Designing a minibinder against a bacterial ester cyclase

The starting design is a helical minibinder of 63 residues that sits against helices and loops of a bacterial ester cyclase. All structures and binding effects described here are computed predictions, not measurements.

Target: MAMTTPEAFERGTDTFNNHDLDGFAEVLDDDVVFQAPGGIRGEGKQACVEFYGSWMSAFPDAHVDVQEVHFVDDVAVEEGTFSGTHRGALHGPAGDIPPTGQSVSVDYIQVLRFRDGNHASFKLMFDQLAMLEQLGLIPEPAAAE

Starting design: SSPEEIRYLRLIYMYAYLAQQYGEDPSDAKEFSPEELKEKLRRYKAEKVKDEYVREAIERLLQ

Predicted complex (target, then binder):
């Protein structure tokens, strides 16, 4: 039997937070699509696993804290916080960013669509400037503490 | 990492971020010299960037 949308969503979050890429792949529709800041777009399970897995590679302690999620039919809208310590290569706007050792905590929003109990699309949005600032790659304005 | 290396990286990534935001190709960012990057940032600040937070970050890099 297919999972409900809330069950599928929870499984996706759990497998990401456990760094279980095989389990994460199982929650994806065969024709899954994704998009993310910086013009990132892709299709298919392999590309999607590689994209989300790259966060785990760059941040071996990567974790998302889902603060709110709302379901309407086969759509979920989630608000959360991504955290991690930058210890691996991270894809950036000027190519890979070598490990900085810096920790990040960045708010994100995702719109997720589901088909037959599987994730069919991810639209990820977060503040890239905030990420780069926390990595020490862009100076913080004077109001920063 | 020396202070000079960190400053150069910050110029690269500020430029690449802005190029990306304005629909320009950021992939050559690492090929520019620090002085070339500063000039590109001056132009973005003068012509495109309205956000005071971002304008202040550019100003710090240009000093």
């Amino acid at each position: 039997m297919a999972m409900t949308t809330p069950e599928a969503f929870e499984r996706g979050t759990d497998t990401f937070n456990n760094h279980d890429l095989d389990g994460f792949a199982e929650v994806l529709d065969d024709d899954v699509v994704f998009q993310a800041p910086g013009g990132i777009r892709g299709e298919g399970k392999q590309a999607c696993v590689e994209f989300y897995g790259s966060w785990m590679s760059a941040f071996p302690d990567a974790h998302v804290d889902v603060q709110e999620v709302h379901f309407v039919d086969d759509v979920a809208v989630e608000e959360g916080t991504f955290s991690g310590t930058h210890r691996g290569a991270l894809h950036g706007p000027a190519g890979d960013i070598p490990p900085t050792g810096q920790s990040v905590s960045v708010d994100y929003i995702q719109v997720l669509r589901f088909r037959d109990g599987n994730h069919a699309s991810f639209k990820l949005m977060f503040d890239q400037l905030a990420m780069l600032e926390q990595l020490g790659l862009i100076p913080e304005p004077a109001a920063a503490e | 990492s020396s202070p000079e290396e960190i400053r150069y990286l910050r110029l690269i990534y500020m430029y690449a971020y802005l190029a990306q935001q304005y629909g320009e190709d950021p992939s050559d960012a690492k090929e520019f010299s620090p002085e070339e990057l500063k000039e590109k940032l001056r132009r973005y600040k003068a012509e495109k960037v309205k956000d005071e937070y971002v304008r202040e970050a550019i100003e710090r890099l240009l000093q």

On the binder's helix 1, R10 hydrogen-bonds to the target's G136 backbone, Y13 and A16 cover the target's P93 loop, M14 meets target I138, and Y17 and Q20 reach target Q128. From helix 2, P26 and K30 also touch the P93 loop. On helix 4, Y53 hydrogen-bonds to target E133, while E56, R60 and L61 follow the target's tail from P139 to A142. Each round makes replacements in the working design, the best binder so far.

Round 1 tries A16L, Y53I and E56K, and predicted affinity is lower. Isoleucine lacks the hydroxyl that Y53 offers target E133, and lysine reverses a charge beside target P141. The variant cannot be placed reliably, so these are only possible causes.

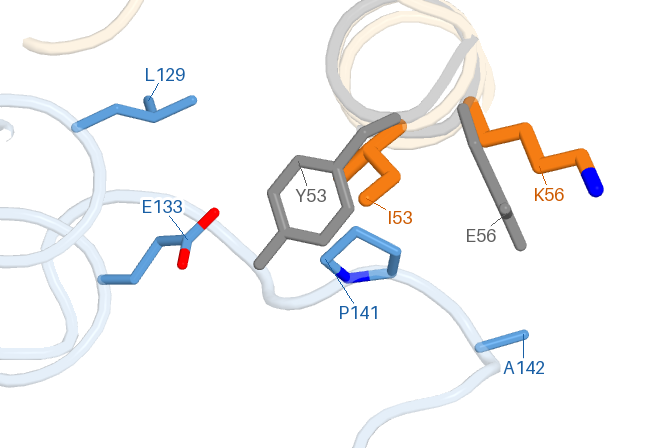
Y53I and E56K laid onto the earlier pose near target L129, E133 and P141, with old side chains gray, new ones orange and target residues blue. Here and below, any dashes link polar atoms that lie close in one sampled model; the text follows the consensus of the predictions, so the two can differ.

In round 2, Y13I, M14Y and P26M are predicted to be deleterious. The original residues touch target P93, I97 and I138, among others. Reshaping them together may spoil that nonpolar fit, but the new pose is uncertain.

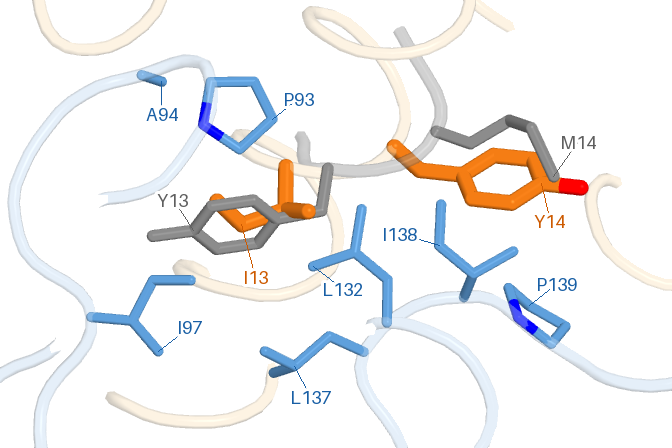
Y13I and M14Y near target P93, I97, L137 and I138.

Round 3 brings R10Y, M14W and E56I, which lower predicted affinity. No dependable pose emerges. Bulky rings may fit poorly where flexible R10 and M14 follow the target's G136 to P139 stretch.

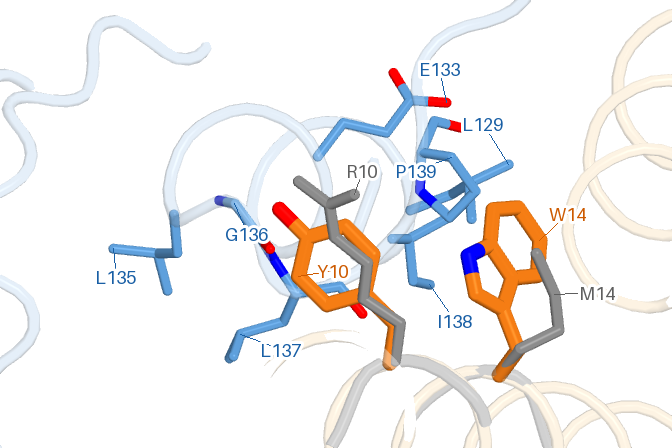
R10Y and M14W laid onto the earlier pose near target G136 to P139.

R10H, Y13F and M14R, in round 4, are predicted to be deleterious. The placement is unresolved, but histidine may be too short to reach target G136, and arginine would put a charge beside nonpolar target I138.

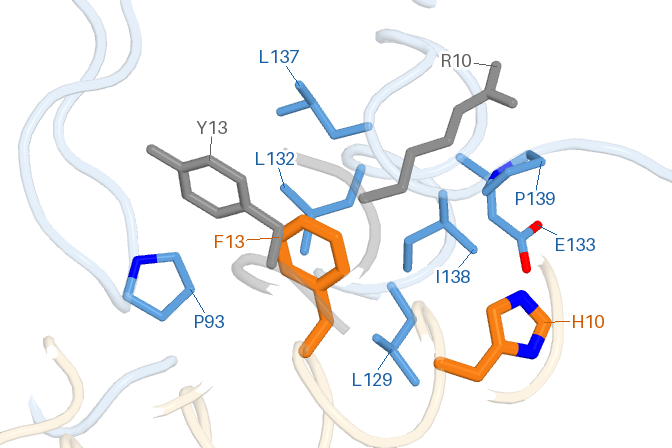
Y13F and R10H near target P93, L132, L137 and P139.

Round 5 makes Y13Q, E24D and A57I, and predicted affinity is much higher. Q13 keeps target I97, giving up the tyrosine's contacts with P93, A94 and L137 for one with L132. On helix 4, I57 rests against target I138, where alanine only grazed P139. D24, in a binder loop, makes no steady contact.

Elsewhere, binder L9 gains target P98 and L137, and R60 bonds to the target's P139 backbone, while M14 and A16 lose their packing. A slimmer residue at 13 and a larger one at 57 may seat the helices better, though no replacement is isolated. All three enter the working design.

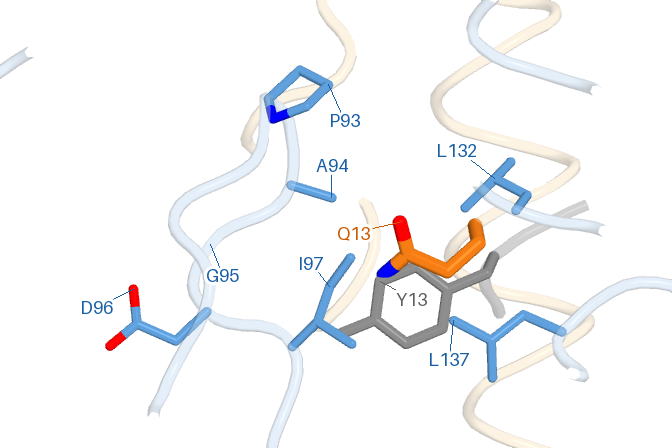
Y13Q near target P93, A94, I97, L132 and L137.

With R10T, R60L and L61Y, round 6 gives much lower predicted affinity. The complex is poorly defined. Both arginines had hydrogen-bonded to the target's backbone, at G136, P139 and E140, and the shorter replacements probably cannot supply those bonds.

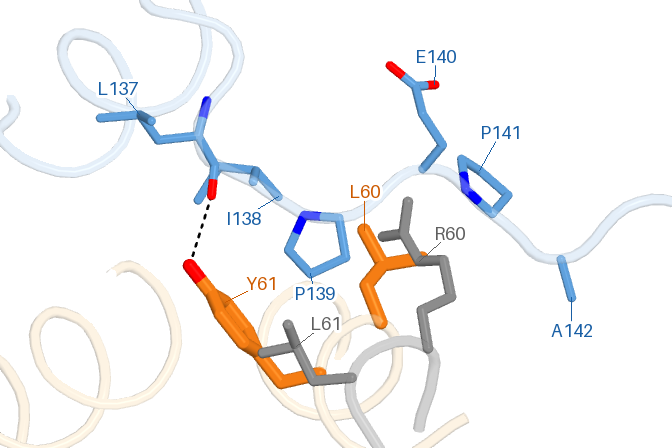
R60L and L61Y beside target L137 to A142.

Round 7 combines Y53G, V54Y and L61F, a set predicted to be deleterious. Glycine loses the hydrogen bond to target E133, and Y54 finds no steady partner. F61 reaches target I138 as binder I57 loses it, suggesting competition for one surface.

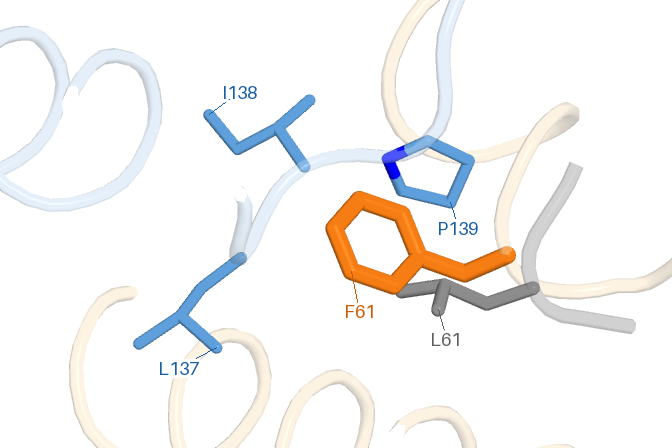
L61F beside target L137, I138 and P139.

In round 8, Y17F, E56A and R60K lower predicted affinity. F17 keeps the tyrosine's contacts with target Q128 and L129, and A56 gives up only a faint touch. K60 retains the bond to target E140 but loses the P139 bond and some packing, a plausible source of the decline.

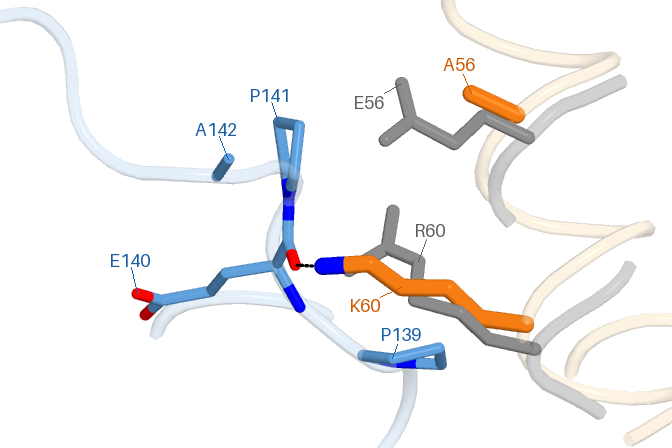
R60K and E56A beside target P139 to A142.

Round 9's L9F, I12R and E56L are predicted to be strongly deleterious. F9 adds target I97, R12 stays marginal to A94, and L56 engages the target's tail out to A144. However, binder R60 loses its backbone hydrogen bonds and Q13 loses target L132, which may outweigh the added packing.

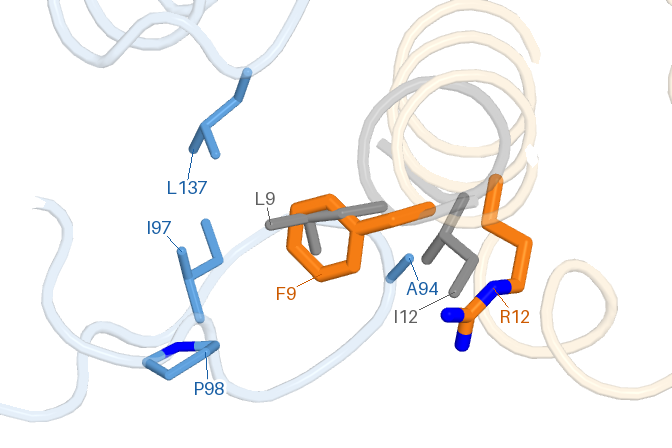
L9F and I12R near target A94, I97, P98 and L137.

Round 10 tries I12L, K30H and L61V, predicted to be neutral. L12 settles against target A94, H30 moves a backbone bond from target D96 to A94, and V61 draws away from target P139. Binder R60 trades target E140 for a salt bridge with E133. Gains and losses seem to cancel, and the working design is unchanged.

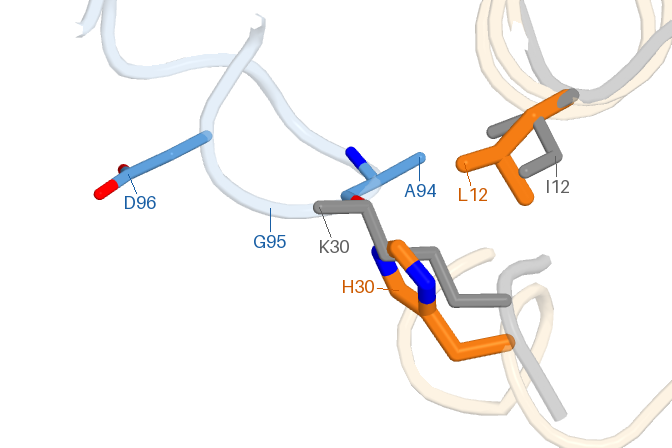
K30H and I12L beside target A94, G95 and D96.

For R10L, A16V and Q20H in round 11, predicted affinity is lower. V16 meets target P93, but L10 loses the hydrogen bond to target G136, and H20 those to target G38 and Q128. The binder shifts, perhaps because helix 1 has lost polar anchors at both ends of its contact face.

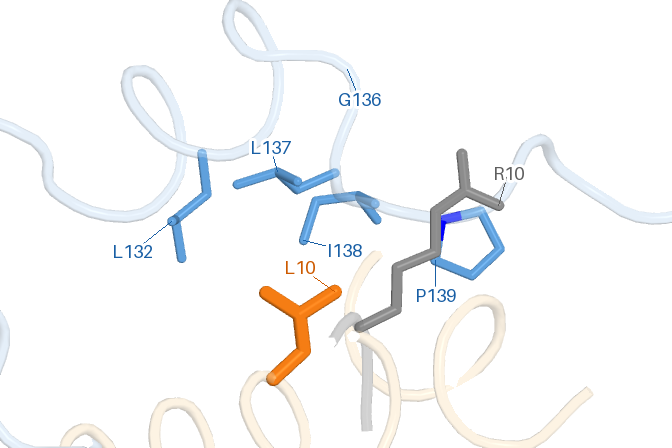
R10L near target L132, G136, L137 and P139.

Round 12 introduces M14L, S27K and Y53R and is predicted to be deleterious. L14 gains target I138, K27 stays peripheral, and R53 exchanges a hydrogen bond for salt bridges with target D127 and E133. These look favorable and do not explain the result. Binder L9, Q13 and Q20 each lose a contact, which may matter more.

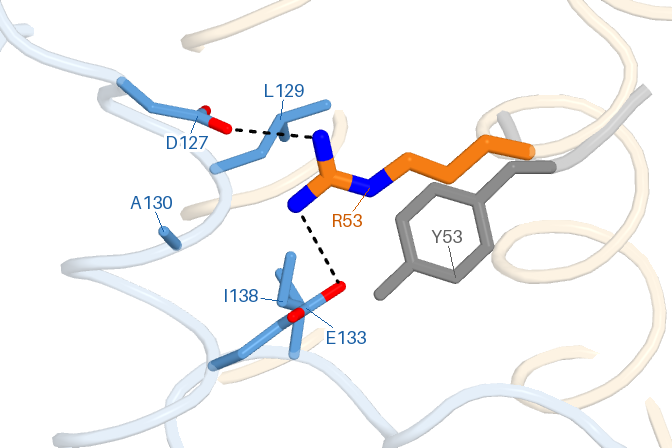
Y53R near target D127, L129 and E133.

In round 13, Q13V, E56N and I57Y sharply lower predicted affinity. Tyrosine may be too large for the place I57 occupies against target I138, but there is no trustworthy pose to confirm it.

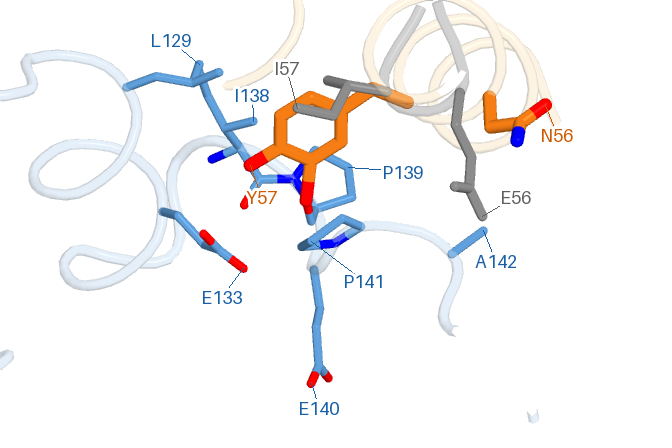
I57Y and E56N near target E133, I138 and P141.

L9W, Q13Y and K30L follow in round 14 and are predicted to be strongly deleterious. The binder's position becomes uncertain. Two large rings may crowd target I97 and P98, and leucine's side chain cannot replace K30's bond to the target's D96 backbone.

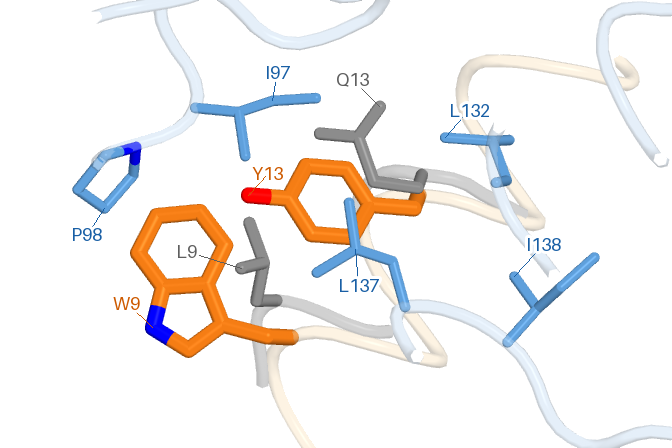
Q13Y and L9W near target I97, P98, L132 and L137.

Round 15 makes Y17F, S27N and E56M, and predicted affinity falls steeply. No reliable pose is found, and the old contacts explain little: binder S27 and E56 only brush the target, and F17 kept its partners in round 8.

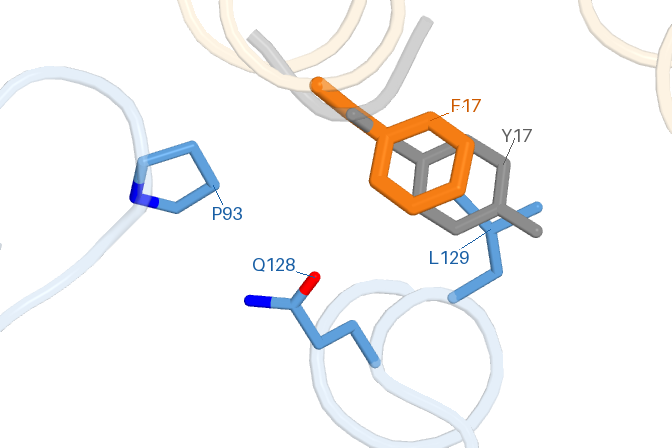
Y17F near target P93, Q128 and L129.

Round 16, with Q13I, Y17V and K30R, is predicted to be deleterious. I13 adds target L137, and R30 adds a bond to the target's A94 backbone. V17, however, loses the ring's packing against target Q128 and L129, and binder Q20 loses its Q128 bond. Valine is probably too short here.

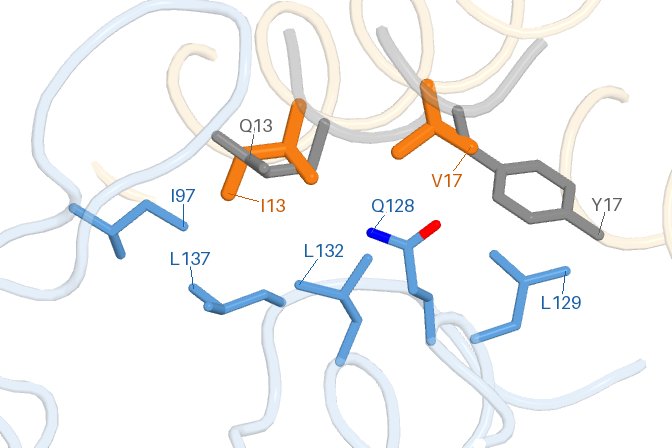
Q13I and Y17V near target I97, Q128, L129 and L132.

E56H, I57F and R60I give much lower predicted affinity in round 17. The binding mode is unclear. Isoleucine lacks R60's hydrogen-bond donors for the target's tail, and a ring at 57 may crowd target I138, as suspected in round 13.

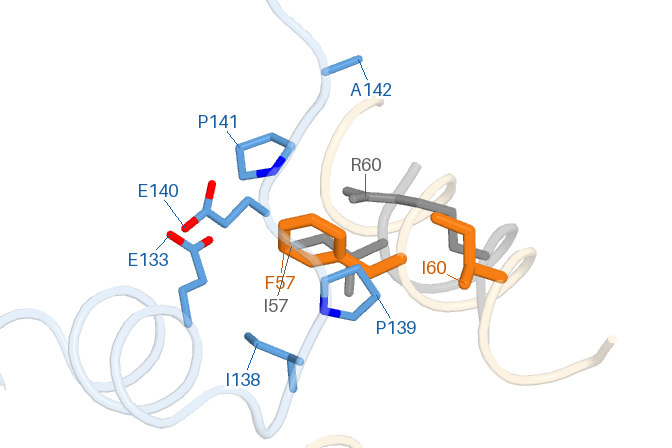
R60I and I57F near target E133 and I138 to A142.

Round 18 tries A16G, Q20Y and E56S, which are predicted to be strongly beneficial. Y20 gives up glutamine's hydrogen bonds and lies across target G38 and G39, where the absence of side chains can let a ring approach the backbone. G16 only skims target A94, but may make room for the new backbone-to-backbone bond between binder S27 and target P93. S56 has no steady contact, and R60 loses its bond to target E140. The credit cannot be divided, and all three replacements are kept.

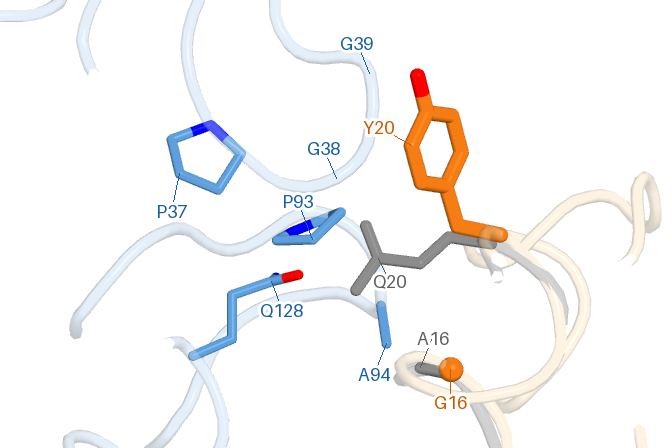
Q20Y and A16G near target G38, G39, P93 and Q128.

The best design overall is that of round 18, carrying Y13Q, A16G, Q20Y, E24D, E56S and A57I. Its interface is modelled with confidence, and its predicted affinity is much higher than the starting design's.

Final design: SSPEEIRYLRLIQMYGYLAYQYGDDPSDAKEFSPEELKEKLRRYKAEKVKDEYVRSIIERLLQ

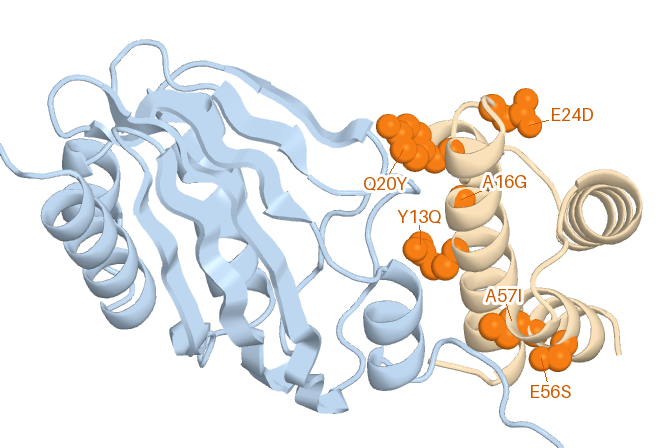
The final complex, with the target pale blue, the binder pale orange and side chains that differ from the start as orange spheres.

The predictions favor a binder that covers this target's nonpolar patches while hydrogen-bonding to its loop backbones. Because replacements came in groups, each positional preference is an inference. On helix 1, the favored set is leucine at 9 for target P98 and L137, arginine at 10 for G136, glutamine at 13 for I97 and L132, a small residue at 16, and aromatic rings at 17 for Q128 and L129 and at 20 for G38 and G39. On helix 2, P26, S27 and K30 hold the target's P93 loop. On helix 4, the predictions favor tyrosine at 53 for target E133, isoleucine at 57 for I138, arginine at 60 for P139 to P141, and leucine at 61 for P139. Binder positions 24 and 56 need no steady contact.

The predictions argue against replacing either anchoring arginine, shrinking Y17, or putting rings at binder positions 9, 13 and 57. They also give no reward for extra packing or salt bridges that come at the expense of existing contacts.